# Mutating a nanobody against a TusA family sulfurtransferase

The target is a TusA family sulfurtransferase from Thiomicrospira, and the binder is a nanobody. All structures and binding effects here are computed estimates that no experiment has tested.

Target sequence: MFEVDLRGLVCPMPLIRLKKVLVEQRDVAEFKLLLSDRGALKDVPAFCHQAGLDAEVSKDEETLIIWVKRRQNTIEQDKI

Starting nanobody: QVQLQESGGGLVQAGGSLRLSCAASGRTGILLAVGWFRQAPGKEREFVATVLWFSGTPVYADFVKGRFTLSRDNAKNMVYLQMNSLKPEDTAVYYCGAVKDLEGWNEVEAVDYWGQGTQVTVSS

The target's site is largely helical, comprising Met13, Leu15, Ile16, Lys19, Gly39, Lys42, Asp43, Ala46, Phe47 and Gln50, with Cys11 and Pro12 in a loop. Numbering is sequential along each chain and follows no antibody scheme. Every mutation is in the nanobody, and each candidate is compared with the parent sequence, the best design so far.

## Alanine 33 to leucine, phenylalanine 54 to valine, leucine 102 to methionine

In CDR1, Ala33 has no steady contact. Phe54 in CDR2 rests on the target's Leu15, Ala46, Phe47 and Gln50, and Leu102 in CDR3 on Leu15 and Ile16. What does redistributing this hydrophobic bulk do?

Computed binding goes up, and this candidate becomes the parent sequence. Leu33 reaches Pro12, Val54 keeps all but Leu15, and Met102 only grazes Ile16. The nanobody's Leu32 now covers Leu15 and Ile16, and its Leu52 also meets Leu15. The loops may fit better, though no mutation can be credited alone.

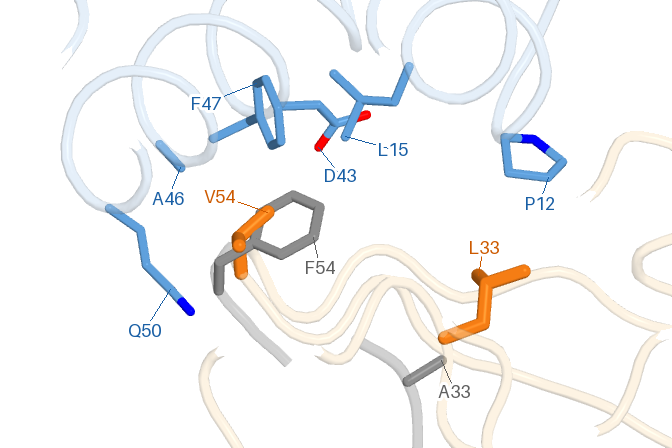
Phenylalanine 54 to valine and alanine 33 to leucine near Pro12, Leu15 and Phe47, with old side chains gray, new ones orange and target residues blue. In every panel, a dashed line is a polar contact in that particular model; the text goes by what most predictions agree on, which may be fewer bonds.

## Glycine 29 to tyrosine, leucine 52 to tryptophan, valine 54 to histidine

Gly29 makes a backbone hydrogen bond to the target's Gln50, Leu52 contacts Cys11, Pro12, Leu15 and Asp43, and Val54 contacts Ala46, Phe47 and Gln50. How do rings fare in these places?

They are predicted to destabilize the complex greatly, leaving no reliable binding arrangement. Crowding is plausible, but its source is unresolved.

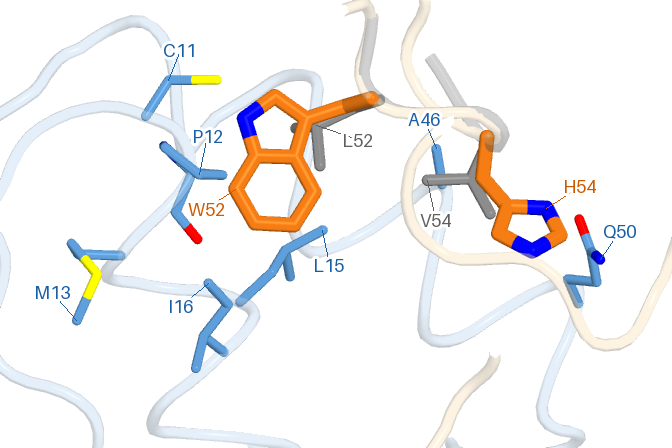
Leucine 52 to tryptophan and valine 54 to histidine, overlaid on the parent's pose near the target's Cys11, Leu15 and Ala46.

## Serine 55 to phenylalanine

Ser55 nestles against the target's Lys42 and Asp43, with a backbone hydrogen bond to the former and another hydrogen bond to the latter. Can an aromatic ring take its place?

Computed binding drops sharply, and the nanobody finds no convincing position. Phenylalanine lacks the hydroxyl and is much larger, so this spot probably needs a small polar residue.

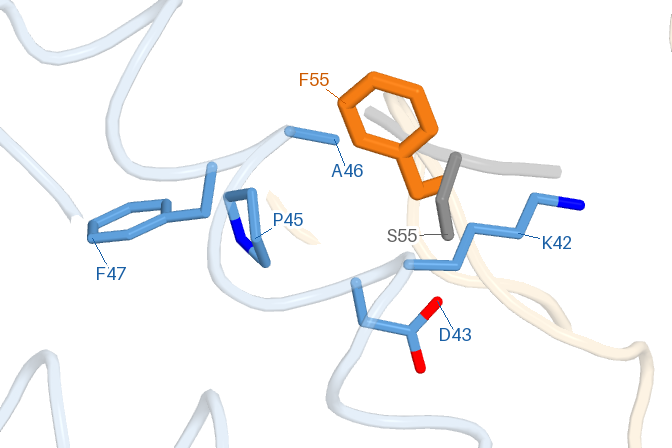
Serine 55 to phenylalanine, overlaid on the parent's pose near the target's Lys42 and Asp43.

## Leucine 32 to phenylalanine, serine 55 to valine, glutamate 103 to lysine

Leu32 lies on the target's Leu15 and Ile16, and Ser55 bonds to Lys42 and Asp43. Glu103 touches Ile16 and forms salt bridges with Arg17 and Lys20. What follows from added hydrophobicity and a reversed charge?

The predicted complex is far less stable, with no dependable pose. Losing the hydroxyl and placing lysine near positive residues could both contribute.

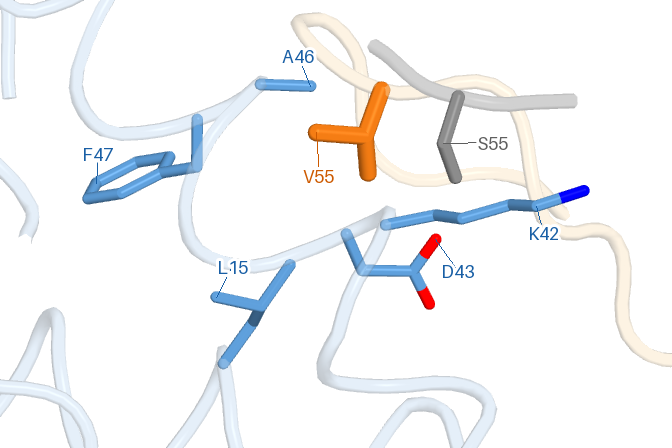
Serine 55 to valine near the target's Lys42, Asp43 and Ala46.

## Isoleucine 30 to leucine, threonine 57 to lysine, lysine 100 to phenylalanine

Ile30 brushes the target's Lys19, to which Lys100 makes a backbone hydrogen bond. Thr57 touches Cys11 and hydrogen-bonds to Asp43. Could a lysine at 57 pair with that aspartate?

Computed binding falls steeply, and the placement becomes uncertain. Lysine may be too long despite its complementary charge, though the other mutations could be responsible.

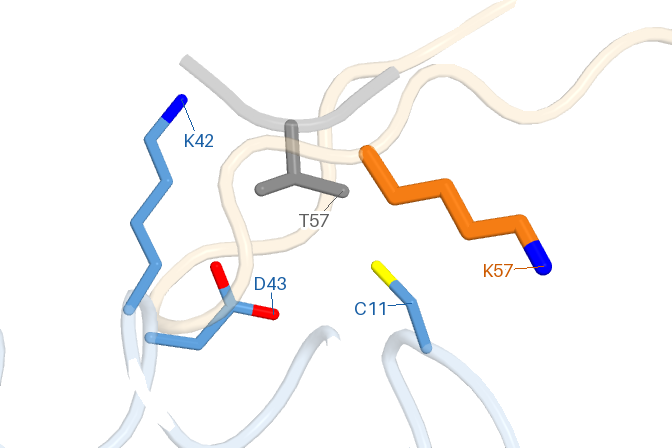
Threonine 57 to lysine, overlaid on the parent's pose near the target's Cys11, Lys42 and Asp43.

## Valine 54 to isoleucine

Val54 sits against the target's Ala46, Phe47 and Gln50. What difference does an extra carbon make?

It is predicted to destabilize the complex. Ile54 keeps the same partners, but Leu32 loses the target's Leu15, Lys100 its bond to Lys19, and Glu103 its contact with Ile16. The longer branch may shift the nanobody enough to loosen other loops.

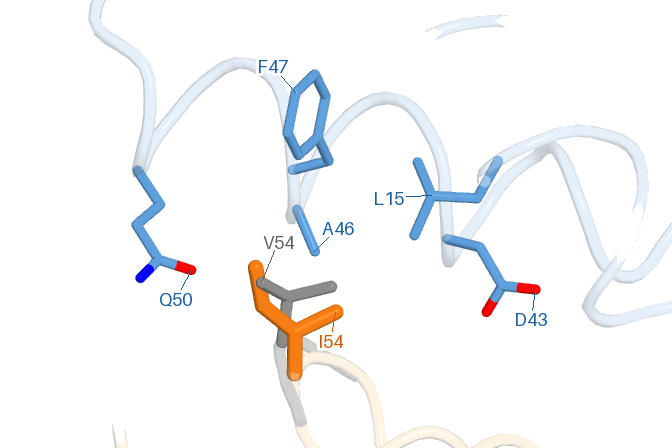
Valine 54 to isoleucine near the target's Ala46, Phe47 and Gln50.

## Leucine 32 to glutamate

Leu32 covers the target's hydrophobic Leu15 and Ile16. What happens when it gives way to a charged residue?

Computed binding goes up greatly, making this the parent sequence. Glu32 lies along the target's Lys19 and forms a salt bridge, while Met102 takes over Leu15 and Ile16. The gain likely comes from adding a charge pair while keeping that patch covered. This apparently outweighs the loss of Leu33's contact with Pro12, Lys100's with Lys19 and Glu103's with Ile16.

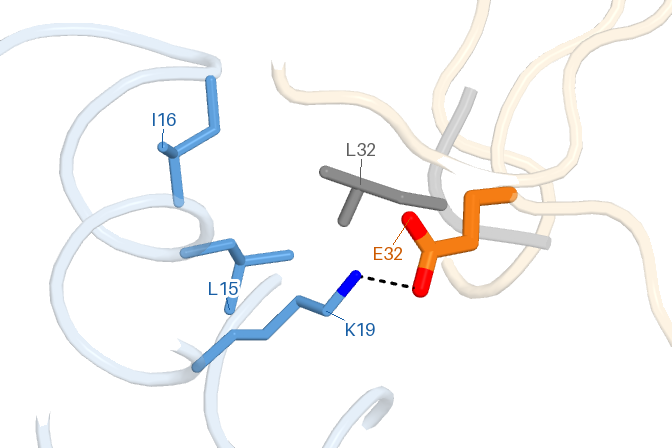
Leucine 32 to glutamate near the target's Leu15, Ile16 and Lys19.

## Glycine 29 to asparagine

Gly29 now only skims the target's Gln50. Does a polar side chain alter that?

Computed binding is essentially unchanged, so the parent sequence stays. Asn29 is just as peripheral, which probably explains the indifference, although Glu32 packs less closely on Lys19.

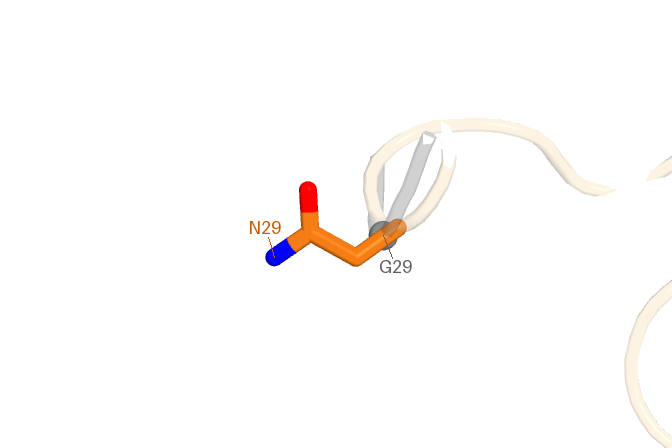
Glycine 29 to asparagine, with no target residue close enough to draw.

## Serine 55 to glutamate, threonine 57 to isoleucine, glutamate 103 to tyrosine

Ser55 and Thr57 both hydrogen-bond to the target's Asp43, and Glu103 pairs with Lys20. Can other side chains stand in for them?

The candidate is predicted to destabilize the complex severely and has no trustworthy pose. Removing both hydroxyls, placing an acid beside Asp43 and giving up a salt bridge are all possible causes.

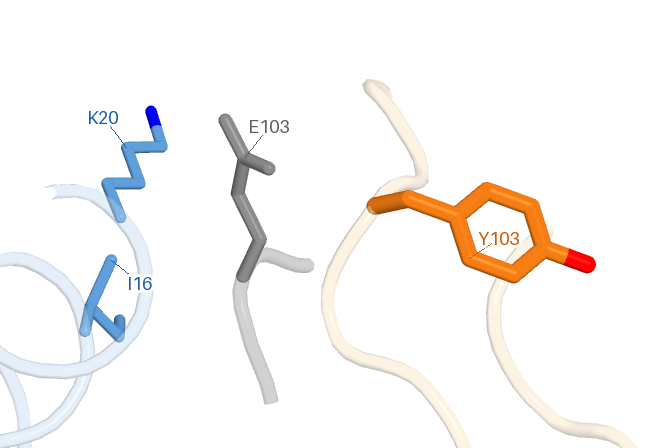
Glutamate 103 to tyrosine, overlaid on the parent's pose near the target's Ile16 and Lys20.

## Asparagine 106 to aspartate

Asn106 in CDR3 has no lasting contact with the target. Does a negative charge here matter?

Predicted stability stays about level, and the parent sequence is retained. Asp106 finds no steady partner either, suggesting that an acid needs a positive residue within reach to help.

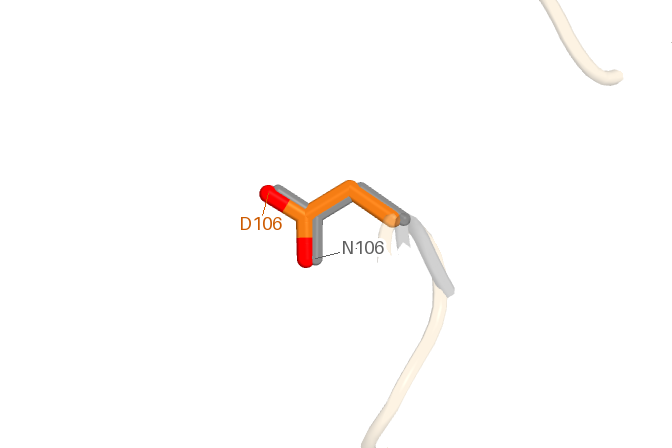
Asparagine 106 to aspartate, with no target residue near enough to show.

## Valine 54 to serine, threonine 57 to glutamate

Val54 contacts the target's Ala46, Phe47 and Gln50, while Thr57 contacts Cys11 and Asp43. How does a more polar CDR2 fare?

Computed binding goes far down, without a settled pose. Serine likely gives up hydrophobic packing, and glutamate may repel Asp43.

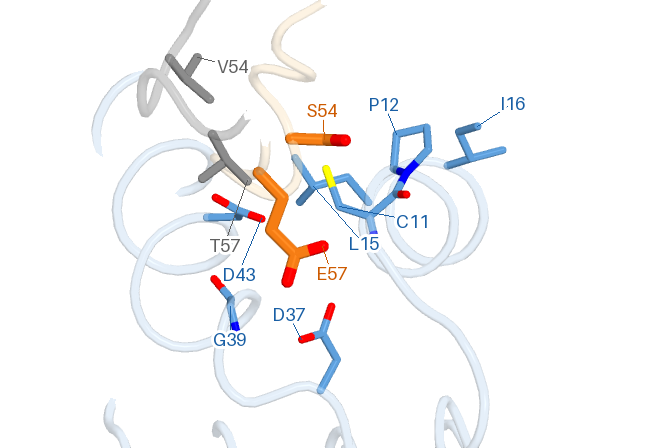
Valine 54 to serine and threonine 57 to glutamate, overlaid on the parent's pose near the target's Cys11, Leu15 and Asp43.

## Valine 54 to isoleucine, serine 55 to arginine, aspartate 101 to glutamine

Val54 rests by the target's Phe47, Ser55 bonds to Lys42 and Asp43, and Asp101 forms a salt bridge with Lys19. What does this more positive combination do?

Its predicted complex is much less stable and cannot be placed with confidence. Ile54 was already unfavorable alone, arginine may crowd the serine's spot, and glutamine cannot form the salt bridge.

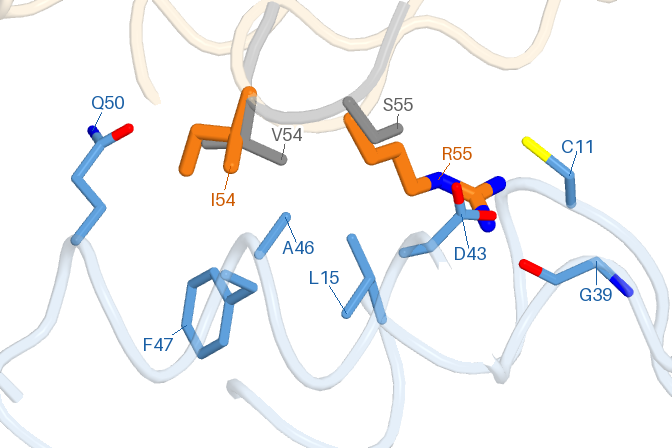
Serine 55 to arginine and valine 54 to isoleucine, overlaid on the parent's pose near the target's Asp43, Ala46 and Phe47.

## Aspartate 101 to proline, glutamate 103 to asparagine, tryptophan 105 to leucine

Asp101 and Glu103 pair with the target's Lys19 and Lys20 respectively, and Trp105 leans on Pro12. How does CDR3 respond to replacing them?

Computed binding declines heavily, and no credible pose emerges. The loop loses acids and an aromatic surface, and proline may reshape it, but these effects cannot be separated.

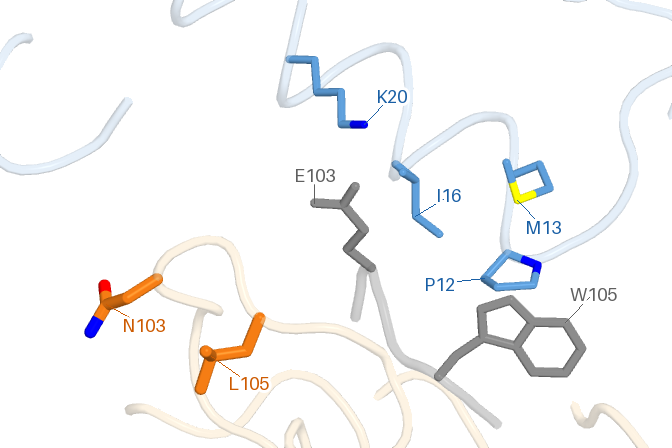
Tryptophan 105 to leucine and glutamate 103 to asparagine, overlaid on the parent's pose near the target's Pro12, Ile16 and Lys20.

## Leucine 52 to phenylalanine

Leu52 fits against the target's Cys11, Leu15 and Asp43. What does a larger hydrophobic side chain bring?

It is predicted to destabilize the complex strongly. Phe52 keeps those partners and adds Pro12, while Thr57 loses Cys11. These contacts do not explain so large a drop. The ring may simply fit poorly, consistent with the earlier candidate carrying tryptophan here.

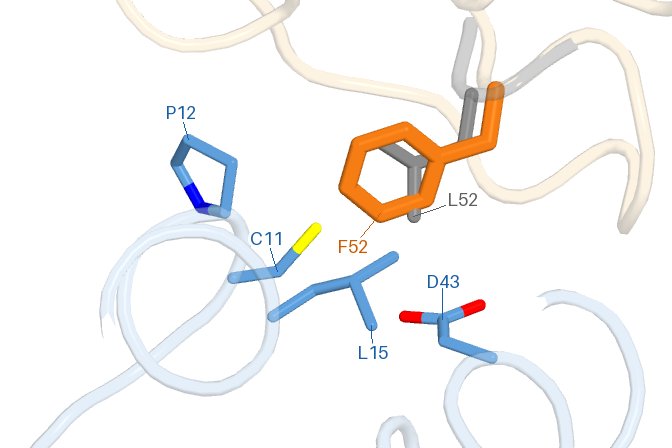
Leucine 52 to phenylalanine near the target's Cys11, Pro12, Leu15 and Asp43.

## Threonine 57 to serine, valine 59 to alanine

Thr57 touches the target's Cys11 and Asp43 and hydrogen-bonds to the latter, while Val59 touches Cys11 and Pro12. What comes of trimming both?

The pair is predicted to stabilize the complex and is carried forward. Ser57 keeps just the hydrogen bond, and Ala59 just Cys11. In CDR3, Met102 gains the target's Lys19 and Trp105 gains Ile16. Together, the smaller side chains may let that loop settle closer.

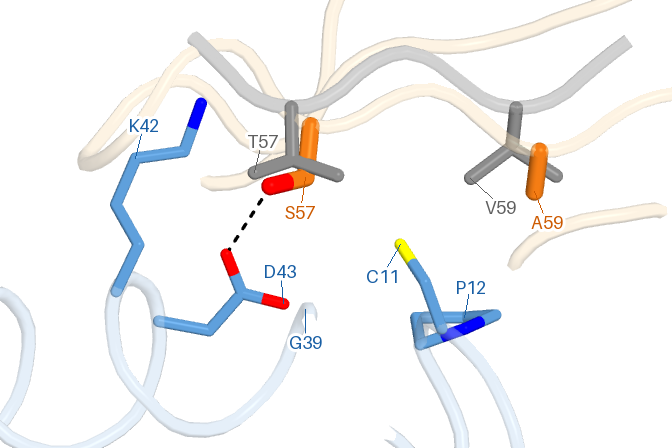
Threonine 57 to serine and valine 59 to alanine near the target's Cys11, Pro12 and Asp43.

## Serine 57 to aspartate, proline 58 to aspartate

Ser57 hydrogen-bonds to the target's Asp43, and Pro58 lightly touches Cys11. How do neighboring acids behave here?

Computed binding goes down sharply, leaving the pose unresolved. Repulsion from Asp43 is plausible, and removing proline may also loosen the loop.

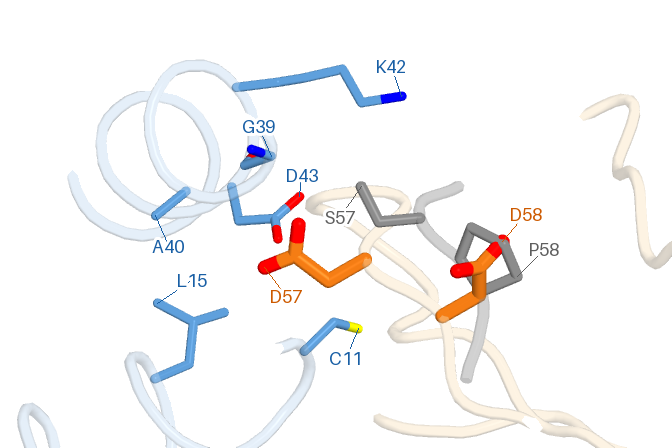
Serine 57 to aspartate and proline 58 to aspartate, overlaid on the parent's pose near the target's Cys11, Lys42 and Asp43.

## The resulting design

The best design carries Glu32, Leu33, Val54, Ser57, Ala59 and Met102. Its interface is confidently modeled, and its computed binding is far above that of the starting nanobody.

Final nanobody: QVQLQESGGGLVQAGGSLRLSCAASGRTGILELVGWFRQAPGKEREFVATVLWVSGSPAYADFVKGRFTLSRDNAKNMVYLQMNSLKPEDTAVYYCGAVKDMEGWNEVEAVDYWGQGTQVTVSS

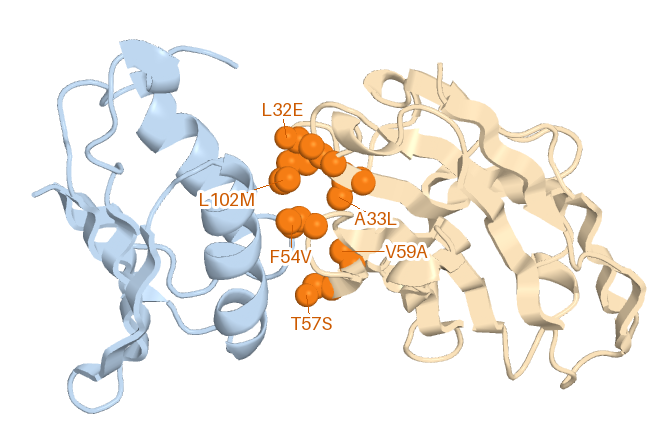
The final complex, with the target pale blue, the nanobody pale orange and side chains that differ from the start as orange spheres.

## What this target wants

The predictions favor a compact CDR2. Small hydroxyl side chains at 55 and 57 bond to the target's Asp43, and Ser55 also engages Lys42. Leu52 covers Cys11 and Leu15, Ala59 meets Cys11, and Val54 suits Ala46, Phe47 and Gln50.

Elsewhere, they favor an acid at 32 facing the target's Lys19, with hydrophobic Met102 over Leu15 and Ile16 and Trp105 over Pro12 and Ile16. The acids at 101 and 103 seem worth keeping, though neither is mutated alone.

They disfavor phenylalanine at 52 or 55 and isoleucine at 54. Candidates with charged residues at 55 or 57 also fare poorly, always alongside other mutations. Where the target's Asp43 meets the nanobody, the predictions favor keeping side chains small and neutral.